# Recognising a DUF866 domain-containing protein with a helical minibinder

A protein surface that mixes carboxylates with aromatic rings poses a double problem. A partner gains by covering the nonpolar patches, but in doing so it displaces water from the polar groups beside them. The target here, a DUF866 domain-containing protein, presents such a surface, built mostly from strands, to a minibinder of 63 residues.

Target sequence: MVKIALQIKATLESIDKLYTNHPYYQWFLKLKCGSCGEVTEKFHDLTEAEKIPQKHNRSETNLLIKCKLCSRENSIDVVEGSNGQFRSSDEGKFKTLVIFDCRGVEPVDFEPKSGWIAVGEDDGKTFEDVDLTEKEWADYDDKNQNSVGVYELEWQFVKVK

Starting binder: SAFEALREFYENATPEQRERFDRLVARHYGKIVESIRALASSEEDFERRLRPVVEELKRRVLQ

Here is the predicted structure of the unmutated complex.
Amino acid sequence: MVKIALQIKATLESIDKLYTNHPYYQWFLKLKCGSCGEVTEKFHDLTEAEKIPQKHNRSETNLLIKCKLCSRENSIDVVEGSNGQFRSSDEGKFKTLVIFDCRGVEPVDFEPKSGWIAVGEDDGKTFEDVDLTEKEWADYDDKNQNSVGVYELEWQFVKVK
Amino acid sequence: SAFEALREFYENATPEQRERFDRLVARHYGKIVESIRALASSEEDFERRLRPVVEELKRRVLQ
Repeated sequence: MVKIALQIKATLESIDKLYTNHPYYQWFLKLKCGSCGEVTEKFHDLTEAEKIPQKHNRSETNLLIKCKLCSRENSIDVVEGSNGQFRSSDEGKFKTLVIFDCRGVEPVDFEPKSGWIAVGEDDGKTFEDVDLTEKEWADYDDKNQNSVGVYELEWQFVKVK
Repeated sequence: SAFEALREFYENATPEQRERFDRLVARHYGKIVESIRALASSEEDFERRLRPVVEELKRRVLQ
């Protein structure tokens, strides 16, 4: 069992904070099997809100996935309470956004898609369902009469204790 | 005007910068301009609101 943090870094234009619509956000991940090293061909999604019973114990998991090559059943969960926010003070640095509890797999790629929430600086407008698929987004804050944006979105996976 | 400055910027841009410009407009800045148009009380108000947005678009294209 290994805990892996998904961290993001971004450039912000007039945005106070950026986060996901927890617990419904769909984390789209490519997963590497710990047994044979096979990486999934497509992105698989998991959400904290979705629970799947496990056969060999009484626990639940967010995603149960069988390796296509070696047939091992693996699982991955969102760690409860690990959801974070990327704040204006974090700009230019990697910040943990979520932690995964991994059993037999590890995430190796991420596709950010939609479902992001961005809040403008100075009690600005809240933008819901922001789409970061293209690693950038811009909009207009009609409350504060200025443009806002998220740019140069990057991510990484870091093993944590 | 802000639009005239933007046209001149585009005409002097490299092919790569024009491609980035076109993507940013199609995905984001076109809608931003429409939002400003809907909120503006006059052509003078529209121009005033548009100018800083045009400068930001230029900055993102040059990045």

All structures and binding changes described here are computed predictions rather than measurements.

In the starting model, the binder's second helix lies along target residues W137 to D142, while its third helix reaches target E13, Y140 and Y151. Each step makes one substitution in the incumbent, the best design so far, and is judged against it.

## Step 1. I to L at position 36

Binder I36, in the second helix, rests against target Y140. Carrying leucine instead, the binder is predicted to be severely impaired in binding, and the incumbent stands.

The variant cannot be placed reliably on the target, so its contacts are unknown. Leucine matches isoleucine in size and is similarly hydrophobic, but branches one carbon farther from the backbone. Shape therefore seems to matter here.

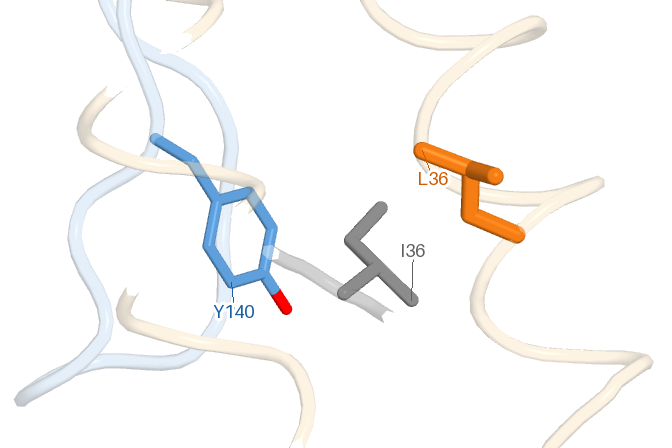
I to L at position 36 beside target Y140, with the variant laid onto the earlier design's pose, the old side chain gray, the new one orange and the target residue blue. Throughout, dashed lines are the polar contacts of just the one model drawn; the text goes by what most predictions agree on, which may be fewer bonds.

## Step 2. H to R at position 28

Binder H28, in the second helix, touches target W137 and A138 and hydrogen-bonds to the backbone of the latter. The computed verdict on arginine is that it makes little difference, so histidine stays.

R28 lies against target A138 and Y151. Elsewhere, binder S35 gains a hydrogen bond to target D139, while binder R27 and Y29 part from target E134 and A138, respectively. The gains and losses may roughly cancel.

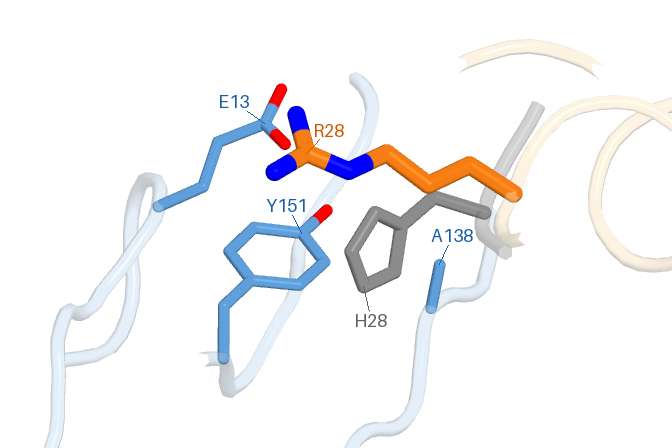
H to R at position 28 with target E13, A138 and Y151, the old binder laid onto the new pose.

## Step 3. S to K at position 35

Binder S35, in the second helix, has no consistent contact with the target. The lysine variant shows greatly improved predicted binding and becomes the incumbent.

K35 forms a salt bridge with target D139. Binder H28 also gains packing and a hydrogen bond with target E136, and binder R49 a hydrogen bond to target Y140. Lysine probably supplies both the reach and the charge to pair with the carboxylate, which may help seat the rest of the interface.

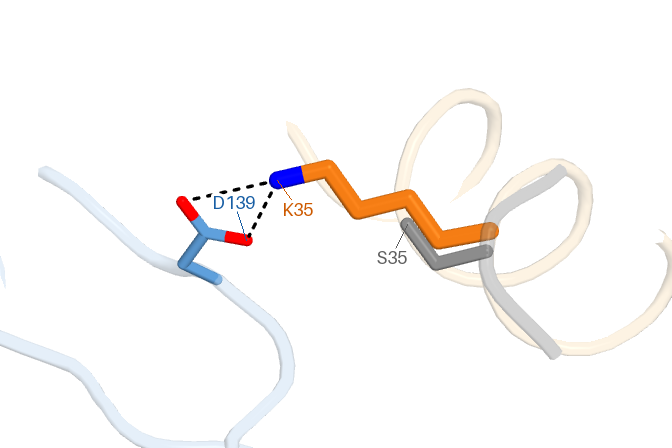
S to K at position 35, shown with target D139.

## Step 4. I to K at position 32

Binder I32, in the second helix, lies across target A138, D139 and Y140. With lysine here, the binder is expected to bind far more weakly than the incumbent, and isoleucine is kept.

No dependable model of the complex emerges. Although target D139 is nearby, this position likely serves as nonpolar packing, where an ammonium group would give up its water without adequate compensation.

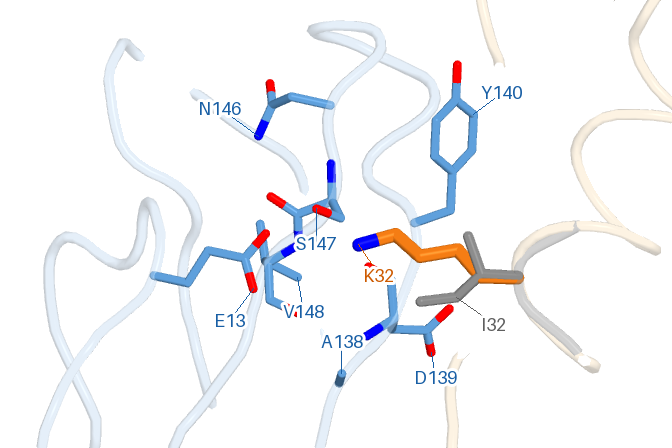
I to K at position 32 among target residues including A138, D139 and Y140, the variant laid onto the earlier design's pose.

## Step 5. R to T at position 60

Binder R60, in the third helix, leans on target Y151. The prediction judges threonine detrimental, and the incumbent is retained.

T60 still touches target Y151, so the contacts do not explain the decline. Losing a positive charge near an acidic surface is one possible cause, and threonine's lower helix propensity is another.

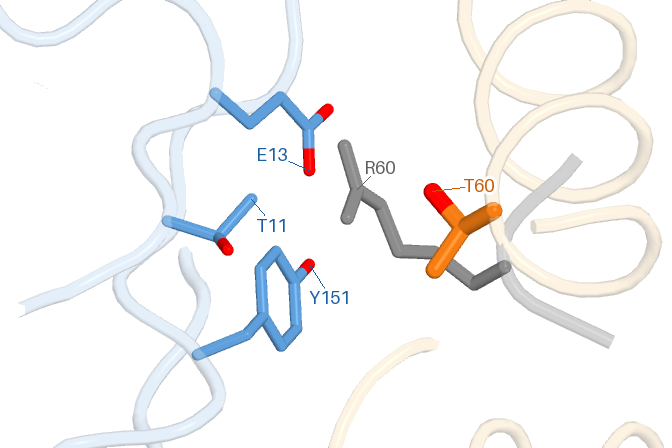
R to T at position 60, with target T11, E13 and Y151.

## Step 6. R to V at position 60

The same arginine, packed against target Y151, now gives way to nonpolar valine. This variant shows reduced binding in the model and is set aside.

V60 keeps the ring contact, but binder L39 leaves target D142 and binder R49 loses its hydrogen bond to target Y140. Since polar threonine and nonpolar valine both fall short, their shared features are the likelier cause: both are short, uncharged and β-branched.

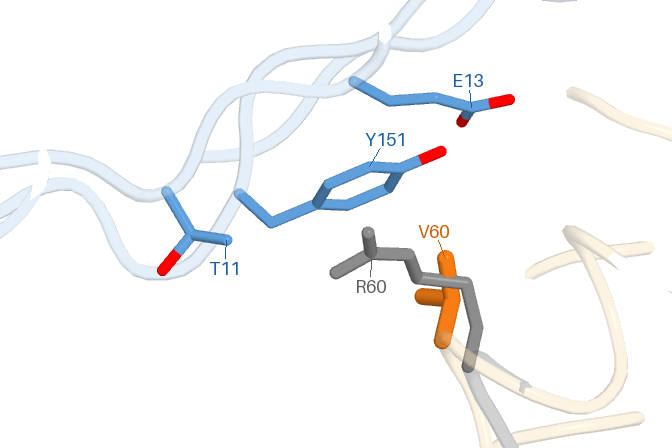
R to V at position 60, with target T11, E13 and Y151.

## Step 7. Y to K at position 29

In the incumbent, binder Y29 of the second helix only grazes target E13, S147 and Y151. Carrying lysine, the binder is greatly impaired in predicted binding, so tyrosine remains.

K29 finds no lasting partner, although binder K31 gains a hydrogen bond to the backbone of target A138. Tyrosine's light contacts hardly account for so large an effect. Its ring may fill space at the interface or support the binder's own helices.

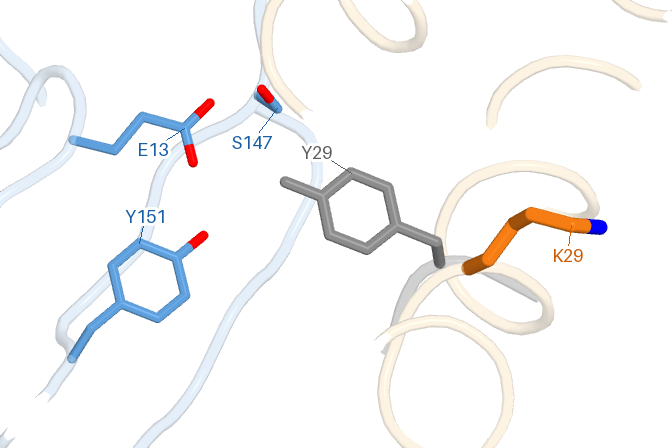
Y to K at position 29, near target E13, S147 and Y151.

## Step 8. H to I at position 28

Binder H28 now hydrogen-bonds to target E136 and sits against that residue, W137 and A138. The computed verdict on isoleucine is strongly detrimental, and the incumbent holds.

I28 touches only target A138. Binder I32 loses its own contact with that alanine, and binder V53 separates from target S147. A branched hydrocarbon seems a poor substitute for a flat, polar ring, and the mismatch may disturb neighbouring packing.

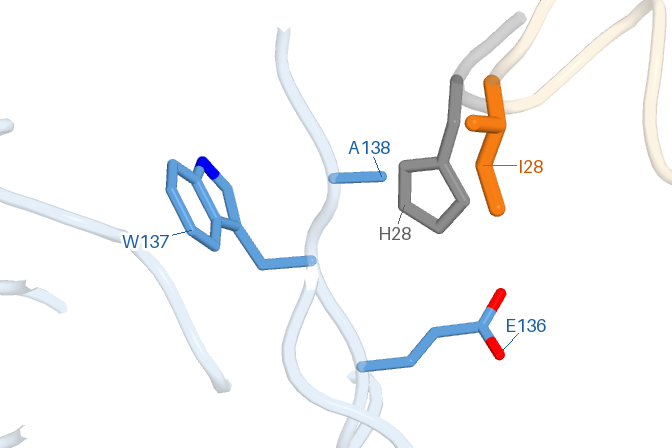
H to I at position 28, with target E136, W137 and A138.

## Step 9. I to F at position 36

An aromatic ring replaces the binder isoleucine that abuts target Y140. The variant shows sharply reduced predicted binding and is not carried forward.

As with leucine, its position on the target is too uncertain to interpret. Phenylalanine is bulkier than isoleucine and also lacks the β-branch, which supports the inference that hydrophobicity alone is insufficient here.

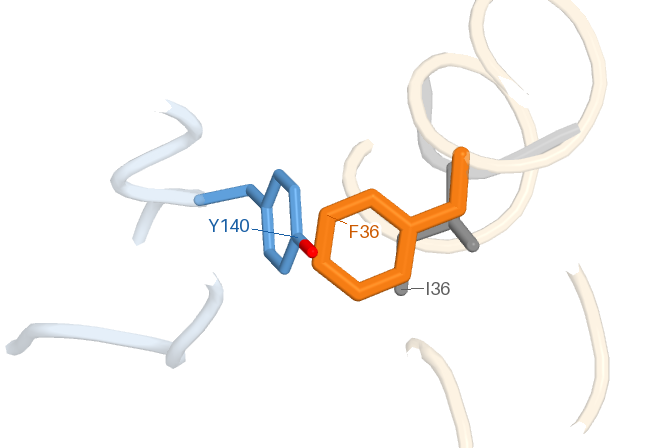
I to F at position 36 beside target Y140, the variant laid onto the earlier design's pose.

## Step 10. K to F at position 35

Binder K35 is paired with the carboxylate of target D139. With phenylalanine in its place, modelled binding is much weaker than the incumbent's, and lysine stays.

F35 settles against target Y140 and D142, and binder R27 touches target E134 again. The salt bridge is gone, however, as are the links from binder R49 to target Y140 and binder V53 to target S147. Added packing apparently cannot repay the loss of the charge pair.

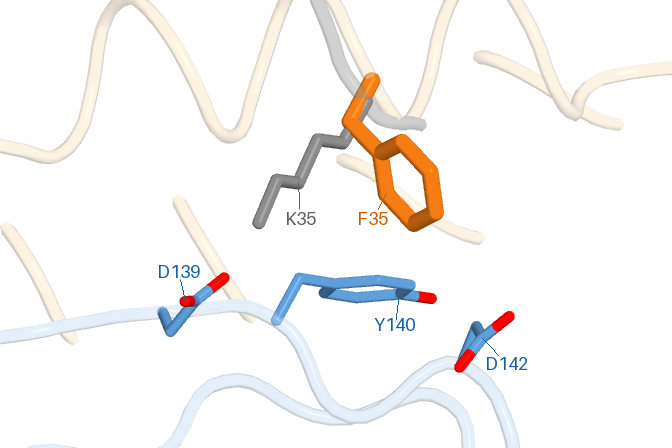
K to F at position 35, with target D139, Y140 and D142.

## Step 11. H to Q at position 28

Glutamine, another hydrogen-bonding residue, replaces the binder histidine that spans target E136, W137 and A138. The prediction rates it highly detrimental, leaving the incumbent in place.

Q28 preserves the hydrogen bond to target E136 and the packing there and on A138, but misses W137. Binder R60 gains a salt bridge to target E136, and binder V53 loses target S147. The hydrogen bond is evidently not enough. Nor can target W137 be the whole explanation, since arginine gives it up at little cost in the starting design. A broad, flat group able to carry positive charge may suit the position, though the differing backgrounds make this tentative.

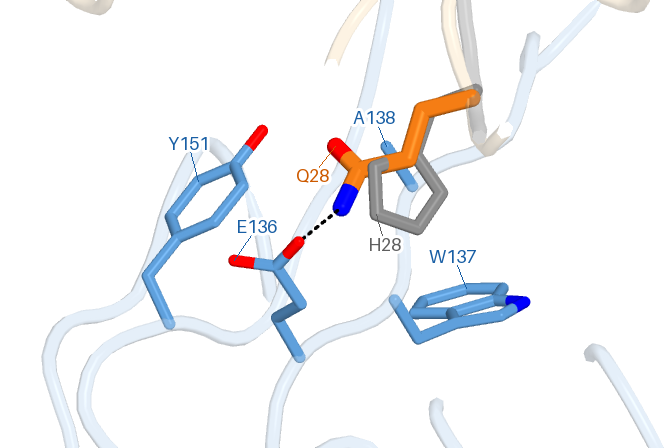
H to Q at position 28, with target E136, W137, A138 and Y151.

## Step 12. R to P at position 60

Proline replaces binder R60, which meets target Y151 from near the end of the chain. The variant shows lower computed binding, and arginine is kept.

P60 still contacts target Y151. Binder H28 disengages from target E136 and binder R48 from target Q145, while binder R27 and K35 add packing against target E134 and Y140, respectively. Proline may distort the helix end, but like threonine and valine it also removes arginine's length and charge.

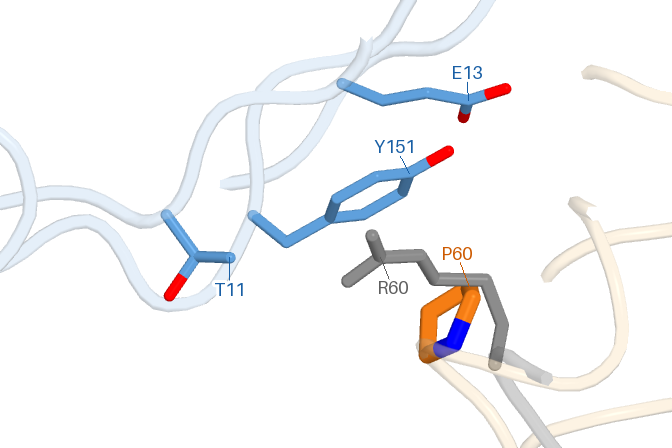
R to P at position 60, with target T11, E13 and Y151.

## Step 13. I to T at position 36

Binder I36, the neighbour of target Y140, becomes a smaller and more polar residue. Carrying threonine, the binder is predicted to be impaired relative to the incumbent, which stands.

T36 stays against target Y140, although binder V53 loses touch with target S147. The setback is milder than those with leucine and phenylalanine. Threonine shares isoleucine's β-branch, so it plausibly preserves the fit while offering less nonpolar surface.

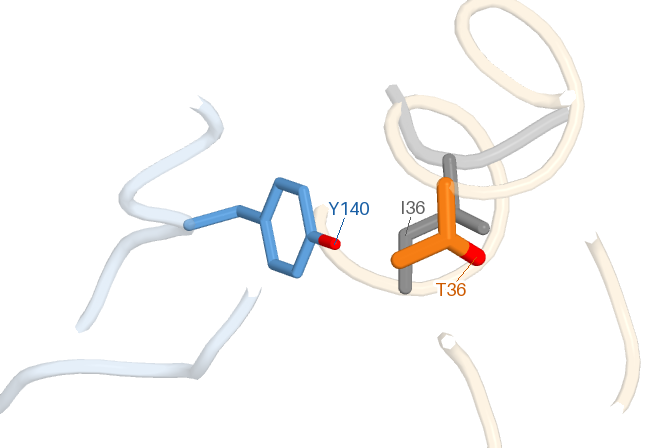
I to T at position 36, beside target Y140.

## Step 14. L to A at position 39

Binder L39, in the second helix, covers parts of target Y140 and D142. The modelled verdict on alanine is that it is essentially inconsequential, and leucine remains.

A39 makes no persistent contact, while binder K35 now also lies against target Y140. Either leucine's packing contributes little or the lysine compensates for it. A visible contact need not be an essential one.

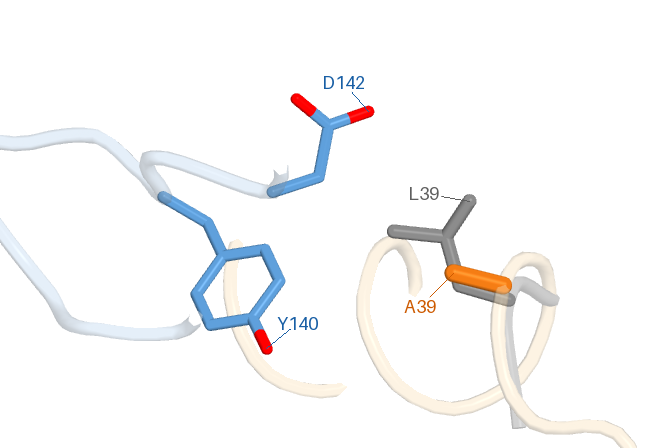
L to A at position 39, with target Y140 and D142.

## Step 15. E to Q at position 56

Binder E56, in the third helix, touches target E13, placing like charges close together. The glutamine variant shows improved predicted binding and becomes the incumbent, retaining K35.

Q56 hydrogen-bonds to target E13 and to both the side chain and backbone of target S147, against which it also packs. Binder Y29 gains a hydrogen bond and packing with that serine, and binder V53 reaches target N146. The amide probably helps in two ways, removing repulsion and supplying a hydrogen-bond donor with almost no change in size.

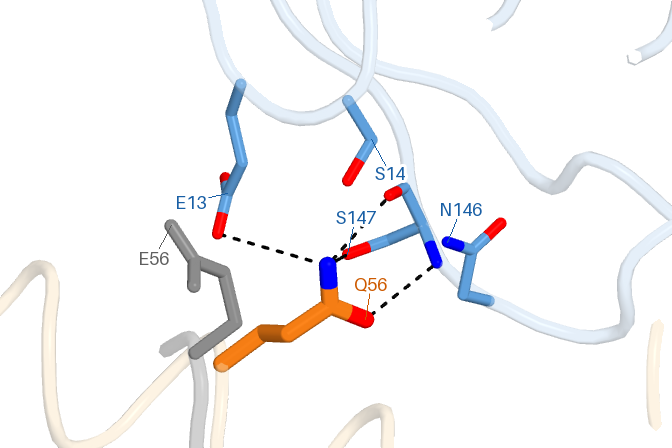
E to Q at position 56, with target E13, S14, N146 and S147.

## Step 16. Y to R at position 29

Binder Y29 now rests on target S147 and hydrogen-bonds to it. With arginine here, the binder is expected to be severely impaired, so tyrosine is retained.

R29 holds no stable contact. Binder K31 picks up target A138 and D139, and binder K35 touches target Y140. However, binder I32 loses target A138, and the hydrogen bonds from binder R49 to target Y140 and binder Q56 to target E13 disappear. Together with the lysine result, this suggests that a flexible cation cannot replace the ring, even facing an acidic target.

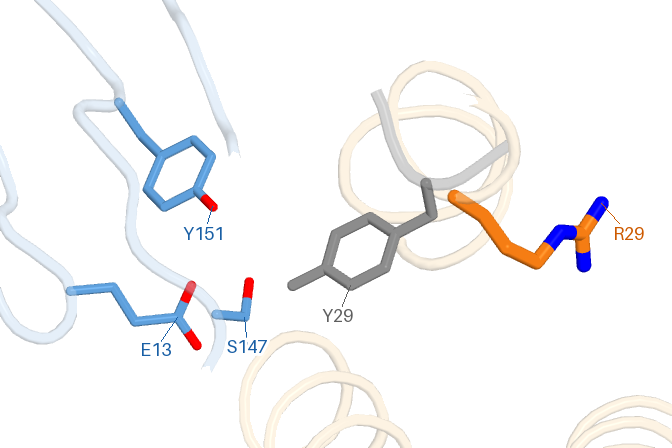
Y to R at position 29, near target E13, S147 and Y151.

## Step 17. R to T at position 48

Binder R48, in the third helix, donates a hydrogen bond to target Q145. The prediction finds threonine of little consequence, and the incumbent is unchanged.

T48 has no regular partner on the target. The lost bond is probably worth little, as is common when water can satisfy the same groups.

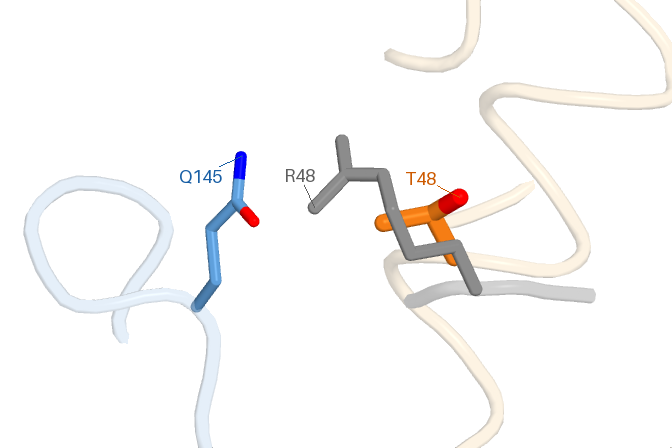
R to T at position 48, shown with target Q145.

## Step 18. R to H at position 27

Binder R27, in the second helix, forms a salt bridge with target E136. The histidine variant shows about the same computed binding, and arginine stays.

H27 merely brushes target E136. This charge pair appears more dispensable than the one at binder position 35, perhaps because binder H28 already engages the same glutamate.

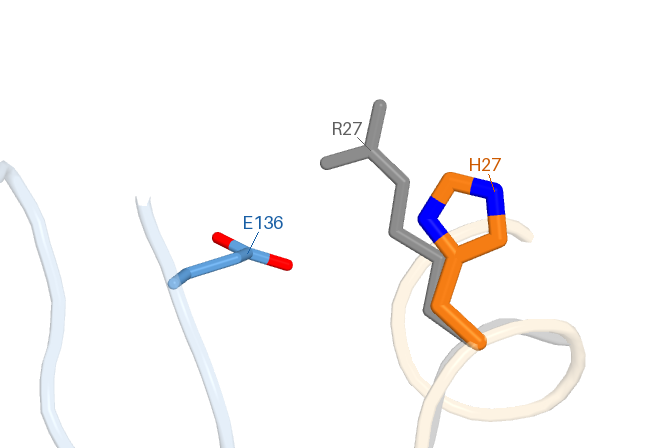
R to H at position 27, shown with target E136.

## The resulting design and what the site favors

The best design carries S to K at position 35 and E to Q at position 56. It is predicted to bind far better than the starting binder, and its interface is modelled with confidence.

Final sequence: SAFEALREFYENATPEQRERFDRLVARHYGKIVEKIRALASSEEDFERRLRPVVEQLKRRVLQ

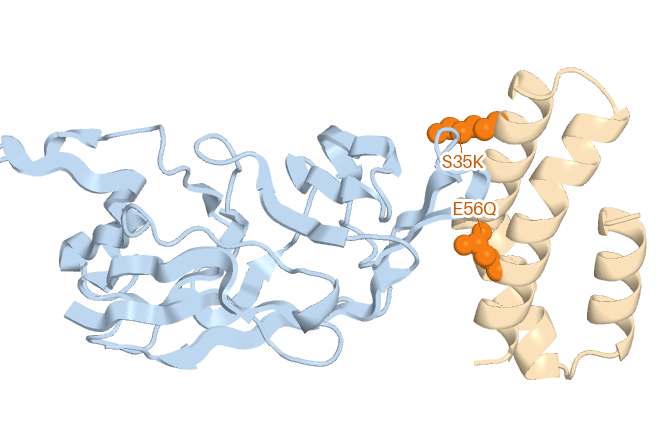
The whole final complex, with the target pale blue, the binder pale orange and the substituted side chains K35 and Q56 as orange spheres.

The predictions favor a closely fitted nonpolar centre, with isoleucine at binder position 32 over target A138 to Y140 and another at position 36 against that tyrosine. Around it they favor polar groups matched to their neighbours: lysine at binder position 35 for target D139, and a neutral amide at position 56 for target E13 and S147.

They also favor keeping the binder's tyrosine at 29 and histidine at 28, although arginine at 28 is tolerated in the starting design. At 60 they prefer the long, cationic arginine, which in the final model touches target Y151 and forms a salt bridge with target E13. Binder positions 27, 39 and 48 appear more permissive, each accepting the one smaller residue tried.

On the binder, the predictions argue against lysine at 32, a change of shape or polarity at 36, phenylalanine at 35, isoleucine or glutamine at 28, flexible cations at 29, short residues ill suited to a helix at 60, and a carboxylate at 56. Acidic as this site is, added positive charge is predicted to help only where it can reach a partner without displacing a well-fitted side chain.